The target is an Lcl C-terminal domain-containing protein from Gammaproteobacteria: MKKWLLSSALLLVSTGVIAQTCSLDISRSAPNSRFVVEDSGIVKDLKTGLIWMRCPVGKTWDTAQSSCTGDSAEFLWQPALQRANDIANSPLDSLYQFAGVTNWRIPNIKELQSLIEKGCHSPALNSKVFPNFLDSGGNTTEVLWSSTAAGSGDAALVFNAKFGEVYTQEPNRAGANYAIMMVSDSK

The starting design is a 90-residue minibinder: MMRIRISIDAFLEALGANEDDDSEPIIKKDGKIYYLYLPDGPPVIIKLPNEDELILEPADDSEAAEEQLQKLADLLEKHVGDKVEVIDED

Folding the sequences together gives this model.
């Protein structure tokens, strides 16, 4: 029996409780049973073998609330790549070796797309596995950089986590300040 | 003691296709052990012998844990029966 949570949306929905909206006729592609969560703030995706941070860079995993808190950090593309390099390589970075994982990186676009719950939106990401991942309001807080270059290398692909959409972005365009989500090959 | 062997794809087909928006099961890692939490009863232990398969085991030797694994076996067999292997070892 599937329930349509739209009627619940009238009940003072907080940013941390917004229900994902899904079609009743499409089977789940990113169900909870696909993911192994940890109190440390990471998750293993059983289908891909990848390890993900449950929060975007800038938010803090709160173990007691089992949720992301605070605001995501936003970057132009080159600064995003630099921050990921710092997380991987600099002991001074606050996320260095987060949860004991030593090889954090920015995902490519196919890895980001693998997290889409088909037929769902607001968000397209599993909101129980990635709780309070998106900031409320604003398109820039819903958009993630990927490591995938586009065109002749003068653009990058971005992923809108609310709608599950991919588009190209000139990396230095004013206002193209987007979040990043960290991934590891589970080593 | 009873164990279930199943591919990850078959497991997701059976459980993912039948999850409600409100009551989806969740899998947690605690230490080195993976636990599948279901709406009722004790959890089930998940082991990953390779990249493609899961082994499901009772959480402990209690009657409730064995009953939970049997209920899970029945659910999986209902949906993907030819892909579920039930193993009964001493």
């Amino acid at each position: 029996m599937k329930k349509w949570l739209l009627s619940s949306a009238l009940l003072l929905v907080s940013t941390g409780v917004i229900a994902q909206t899904c079609s009743l006729d499409i089977s789940r592609s990113a169900p909870n049973s696909r993911f192994v969560v940890e109190d440390s703030g990471i998750v293993k995706d059983l289908k891909t073998g990848l390890i993900w941070m449950r929060c975007p860079v800038g938010k803090t995993w709160d173990t007691a609330q089992s949720s992301c808190t605070g605001d995501s950090a936003e970057f132009l593309w080159q600064p995003a790549l630099q921050r990921a390099n710092d997380i991987a390589n600099s002991p001074l970075d606050s996320l260095y070796q987060f949860a004991g994982v030593t090889n954090w990186r920015i995902p490519n676009i196919k890895e980001l797309q693998s997290l889409i719950e088909k037929g769902c939106h607001s968000p397209a990401l599993n909101s129980k596995v990635f709780p309070n991942f998106l900031d409320s309001g604003g398109n820039t807080t819903e958009v993630l950089w990927s490591s995938t270059a586009a065109g002749s290398g003068d653009a990058a692909l971005v992923f809108n986590a609310k709608f599950g959409e991919v588009y190209t972005q000139e990396p230095n365009r004013a206002g193209a300040n987007y979040a990043i989500m960290m991934v590891s090959d589970s080593k | 003691m009873m164990r279930i062997r199943i591919s990850i794809d078959a497991f997701l087909e059976a459980l993912g296709a039948n999850e409600d928006d409100d009551s989806e099961p969740i899998i947690k890692k605690d230490g080195k052990i993976y636990y599948l939490y279901l709406p009722d009863g004790p959890p089930v232990i998940i082991k990953l012998p390779n990249e493609d398969e899961l082994i499901l085991e009772p959480a402990d030797d209690s009657e409730a844990a064995e009953e939970q694994l049997q209920k899970l076996a029945d659910l999986l067999e209902k949906h993907v029966g030819d892909k579920v292997e039930v193993i009964d070892e001493d």

The site spans the target's loop around Arg28 and Pro31, a short helix from Asn32 to Arg34, the strand from Phe35 to Glu38, and nearby Leu46, Lys47 and Lys128. The binder meets it mainly with its first helix, the following loop and its second strand. All structures and binding effects described here are predicted, not measured. Each mutant is compared with the parent sequence, meaning the best design up to that point.

## Mutant 1

Binder Leu12 packs against target Ser33 and Arg34, while binder Ile27 touches target Ser33 and Val36 and pairs its backbone with Val37. What follows from L12D with I27F?

The pair is strongly disfavored by the calculation, and the mutant cannot be placed reliably on the target. A partly buried charge or an oversized ring could be responsible.

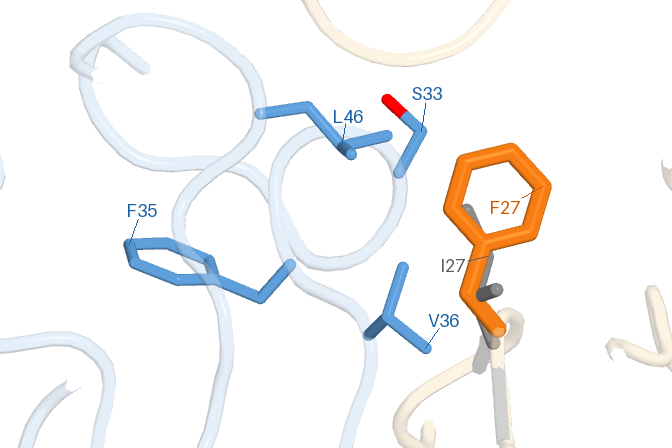
I27F near target Ser33, Phe35, Val36 and Leu46, with the old side chain gray, the new one orange and target residues blue. In every panel, a dashed line is a polar contact in that particular model; the text follows the consensus of the predictions, so the two can differ.

## Mutant 2

Lys28, on the binder's second strand, rests against target Val37. How does K28I fare?

Predicted affinity is about unchanged, and the parent sequence stays. The binder shifts, with Ile28 touching target Val36 and Glu38 and making a backbone hydrogen bond to Val37. Binder Glu19 loses contacts, so gains and losses may cancel.

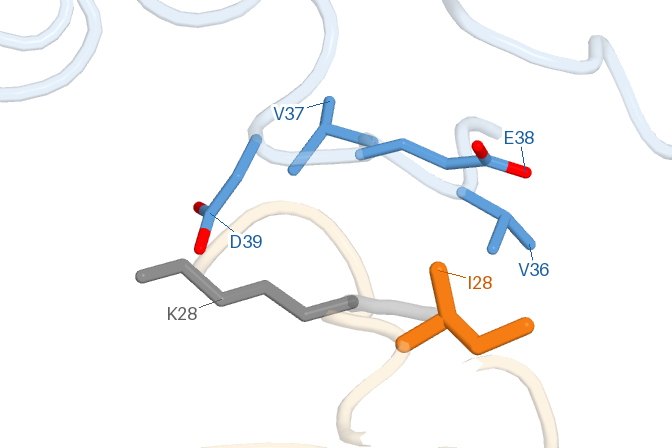
K28I beside target Val36, Val37, Glu38 and Asp39.

## Mutant 3

Binder Leu48, in a loop, packs against target Leu46; binder Leu54, in the fifth strand, has no lasting target contact. What do L48P and L54K do?

They are expected to reduce affinity sharply. Pro48 leaves the target, Lys54 only grazes target Leu46, and binder Lys29 loses its backbone bond to target Val37. Lost hydrophobic packing or a disturbed binder fold may explain this.

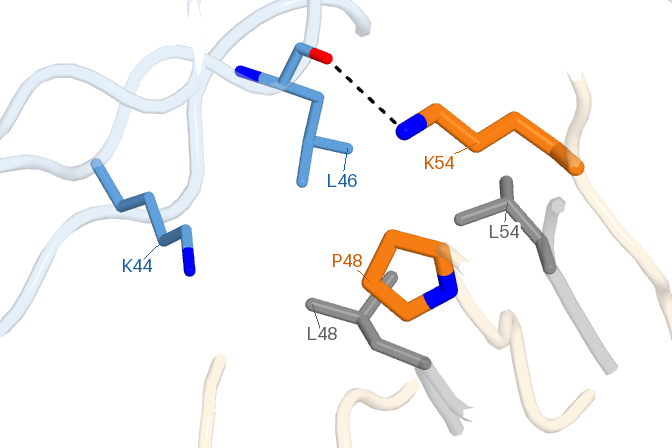
L48P and L54K near target Lys44 and Leu46.

## Mutant 4

Leu15, in the binder's first helix, lies against target Ser33. What is the effect of L15M?

This substitution is expected to enhance affinity and joins the parent sequence. Met15 still touches target Ser33. Binder Gly16 gains a backbone hydrogen bond to target Arg28 and binder Glu24 reaches target Pro31, although binder Glu19 loses bonds to the target backbone. Replacing branched leucine may let the helix settle differently.

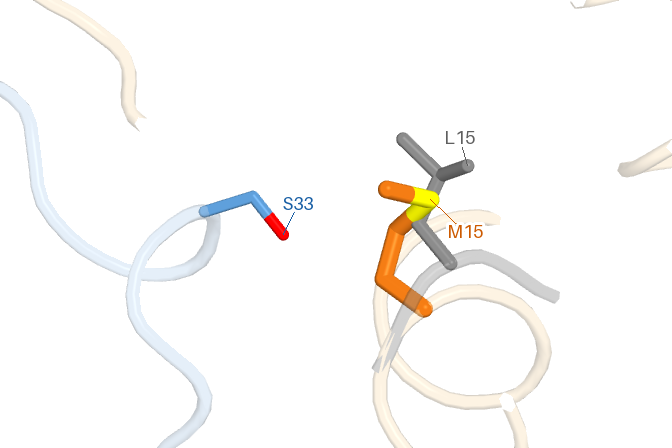
L15M beside target Ser33.

## Mutant 5

Binder Gly16 now bonds to the backbone of target Arg28, and binder Ile27 still lies on target Ser33 and Val36. What happens with G16F and I27F?

A large loss of affinity is predicted. The binder moves: Phe16 meets target Ser29 and Pro31, Phe27 meets target Asp39, and both positions lose their backbone bonds. The rings probably need more room than the original arrangement offers.

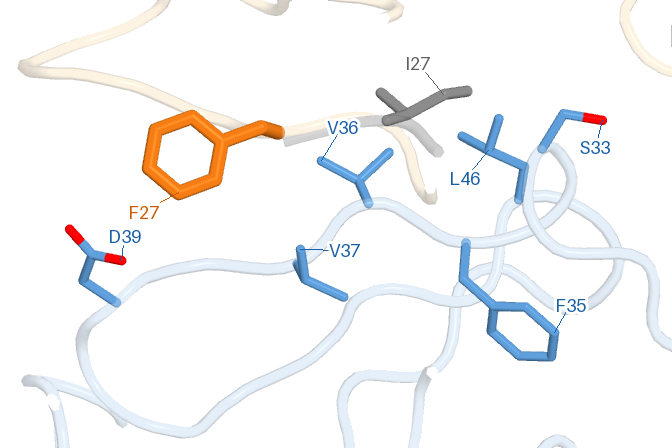
I27F among target Ser33, Phe35, Val36, Val37, Asp39 and Leu46.

## Mutant 6

Binder Lys29 pairs its backbone with target Val37 and forms a salt bridge to Glu38, despite the nearby positive charge of target Lys187. Binder Asp40, in a loop, makes no regular contact. How do K29I and D40E compare?

The calculation strongly disfavors them. Ile29 still touches target Glu38 but loses the salt bridge and backbone bond. Since Glu40 remains off the interface, K29I is the likelier cause.

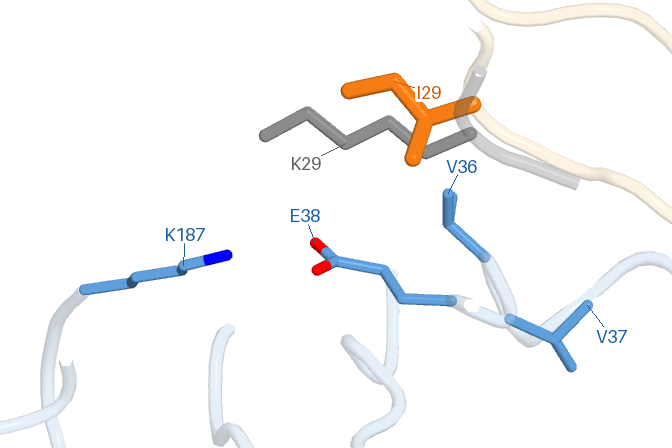
K29I near target Val36, Val37, Glu38 and Lys187.

## Mutant 7

In the binder's loops, Pro25 brushes target Asn32 and Ser33, while Lys32 has no consistent partner. What comes of P25T with K32D?

The pair is favored by the calculation and is carried forward. Thr25 and binder Asp22 gain backbone hydrogen bonds to target Asn32, although binder Asp21 loses its salt bridge to target Arg28. Replacing proline frees a backbone NH, which may help. Binder Asp32 makes no steady contact, but its contribution cannot be separated.

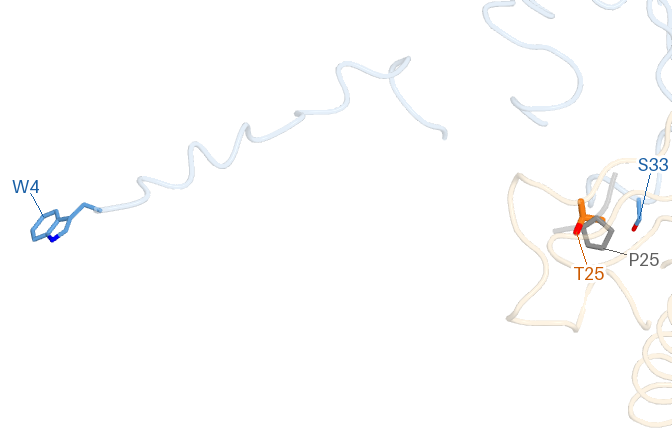
P25T with target Trp4 and Ser33.

## Mutant 8

Binder Thr25 bonds through its backbone to target Asn32; binder Lys28 touches target Val37 and now forms a salt bridge with Asp39. Do T25I and K28R matter?

They are neutral in the calculation and are not kept. All these contacts survive, probably because isoleucine offers the same backbone and arginine the same charge.

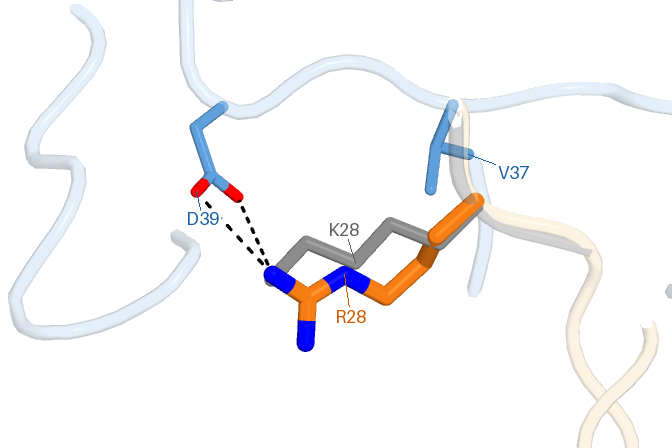
K28R beside target Val37 and Asp39.

## Mutant 9

Binder Leu12 now packs against target Arg34 and Lys47, and binder Ile27 against target Ser33 and Val36. What results from L12I with I27T?

The mutant is expected to enhance affinity and becomes the parent sequence. Ile12 additionally reaches target Pro31. Thr27 retains the packing and the pairing with target Val37, and adds a hydrogen bond to the Ser33 backbone. Binder Glu19 also regains contacts with target Pro31 and Asn32. Threonine plausibly suits this spot by combining compact branching with a hydroxyl, though either substitution may contribute.

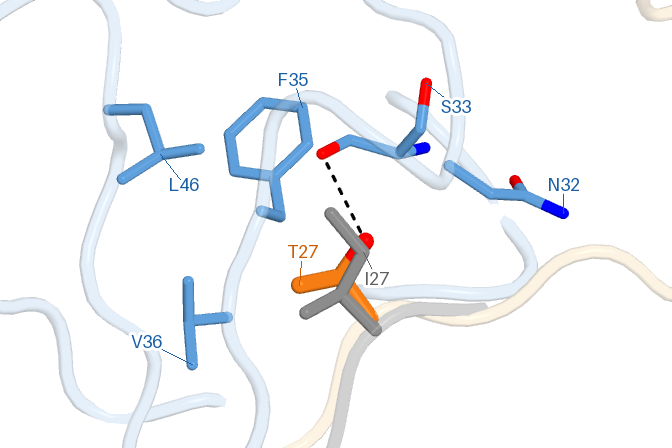
I27T among target Asn32, Ser33, Phe35, Val36 and Leu46.

## Mutant 10

Binder Gly16 bonds to the backbone of target Arg28, and the backbone of binder Ser23, in the loop, bonds to target Asn32 and Lys128. How do G16Y and S23H perform?

They are expected to reduce affinity. Tyr16 spreads over target Ser27, Arg28, Ser29 and Pro31 and hydrogen-bonds to Glu117, but loses the backbone bond. His23 retains only the bond to target Asn32, and binder Glu19 loses contacts. The ring's new packing apparently cannot repay these losses.

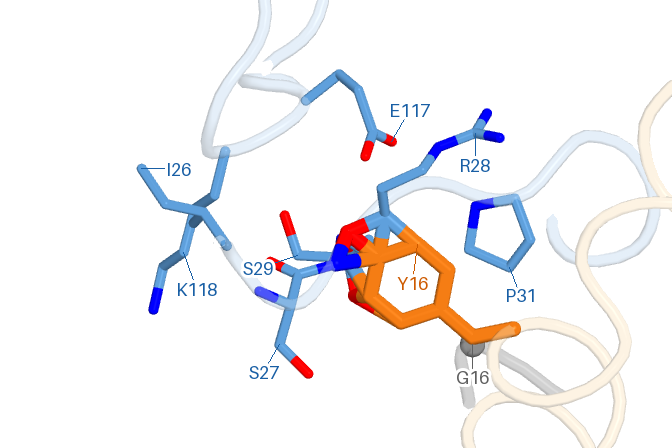
G16Y near target Ser27, Arg28, Ser29, Pro31 and Glu117.

## Mutant 11

Phe11, in the binder's helix, packs against target Ser33, while binder Lys29 holds target Val37 and Glu38. What about F11L with K29L?

This combination is disfavored by the calculation. Leu11 only skims target Ser33, and Leu29 loses steady contact. As with isoleucine, a hydrophobic residue at 29 cannot form the salt bridge, though the smaller residue at 11 may share the blame.

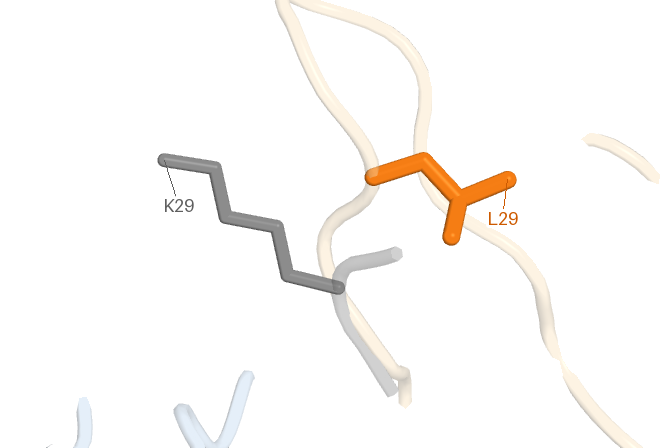
K29L, with the old binder overlaid on the new pose and no target residue close enough to draw.

## Mutant 12

Binder Met15 and Thr27 both touch target Ser33, and Thr27 also engages target Val36 and Val37. What do M15A and T27E change?

Predicted affinity hardly moves, so the parent sequence remains. Ala15 touches target Pro31, while Glu27 loses threonine's hydrogen bonds and sits against target Val37, near the like-charged Asp39. New bonds from binder Asp21 to target Asn32 may compensate, but the contacts do not fully explain this tolerance.

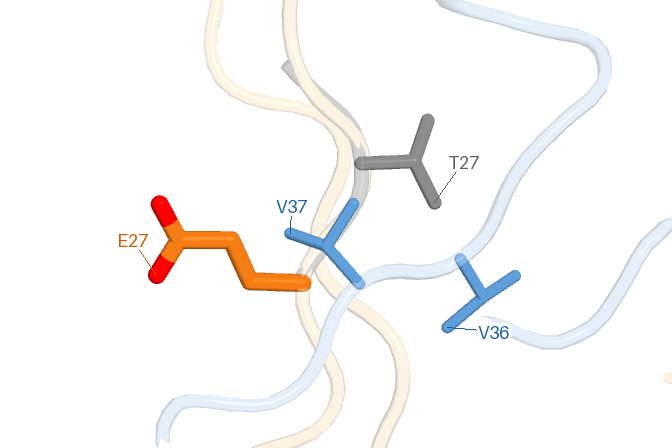
T27E near target Val36 and Val37, with the old binder overlaid on the new pose.

## Mutant 13

Binder Met15 touches target Ser33; Glu19, in the binder's loop, packs against target Pro31 and Asn32 and hydrogen-bonds to Asn32 and Ser33. How do M15Q and E19Y fare?

The calculation shows no clear preference, and neither is adopted. Tyr19 turns to target Leu24 and Arg28. Gln15 hydrogen-bonds to target Ser33 and binder Asp22 to target Asn32, apparently taking over the glutamate's role.

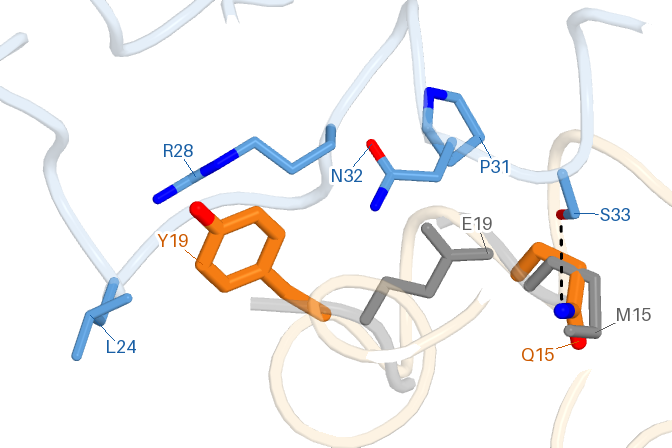
E19Y and M15Q with target Leu24, Arg28, Pro31, Asn32 and Ser33.

## Mutant 14

Binder Thr25 contacts target Asn32 through a backbone hydrogen bond. What does T25V alone do?

It is expected to leave affinity much the same and is not kept. Val25 preserves the bond and touches target Ser33, suggesting that the hydroxyl is dispensable here.

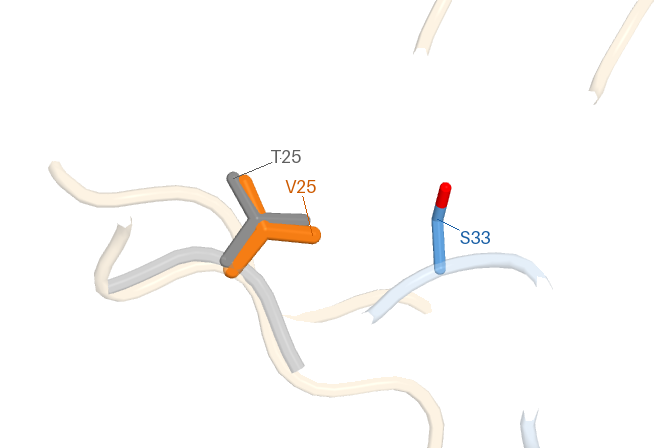
T25V beside target Ser33.

## Mutant 15

Ile8, in the binder's helix, packs against target Leu46, and binder Glu19 bonds to target Asn32 and Ser33. What follows from I8F with E19G?

The mutant is expected to reduce affinity. Phe8 still touches target Leu46, but Gly19 only brushes target Arg28, and binder Asp21 loses its bond to target Lys128. Unlike in mutant 13, nothing evidently replaces the glutamate's bonds, although the larger Phe8 may also cost something.

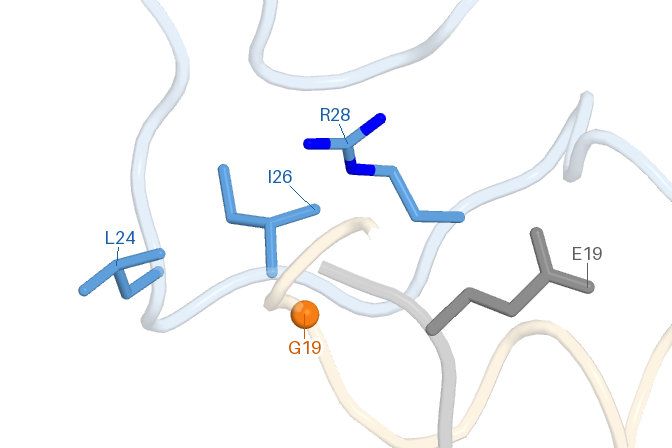
E19G near target Leu24, Ile26 and Arg28, with the old binder overlaid on the new pose.

## What the target wants

The best design overall is mutant 9, which carries L12I, L15M, P25T, I27T and K32D: MMRIRISIDAFIEAMGANEDDDSETITKKDGDIYYLYLPDGPPVIIKLPNEDELILEPADDSEAAEEQLQKLADLLEKHVGDKVEVIDED

The calculation favors it strongly over the starting design and models its interface with confidence.

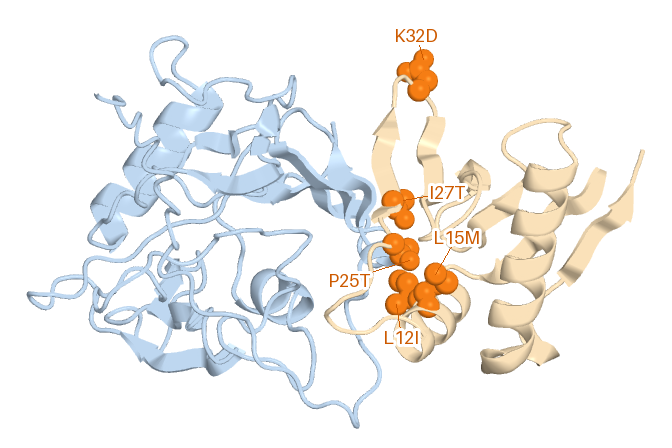
The final complex, with the target pale blue, the binder pale orange and side chains that differ from the start as orange spheres.

The predictions favor a binder strand paired with target Val37 through positions 27 and 29, with a compact residue such as threonine at 27 and lysine at 29 facing target Glu38. Position 28 is more permissive. They also favor hydrophobic packing, with binder Ile8 and Leu48 on target Leu46, Ile12 against target Pro31, Arg34 and Lys47, and Phe11 and Met15 on target Ser33. Methionine is preferred to leucine at 15, though alanine and glutamine are tolerated in combinations.

In the binder's loop, the favored designs offer hydrogen bonds to target Asn32 and Ser33, from Glu19 or a substitute and from the backbone at 25, where threonine, valine and isoleucine all serve. Glycine at 16 appears to allow a close approach to target Arg28.

The predictions argue against aromatic rings at binder positions 16 and 27, hydrophobic replacements for Lys29, aspartate at 12, glycine at 19, and proline at 48 combined with lysine at 54. Each of these warnings comes from double mutants, so the blame on any single substitution remains an inference.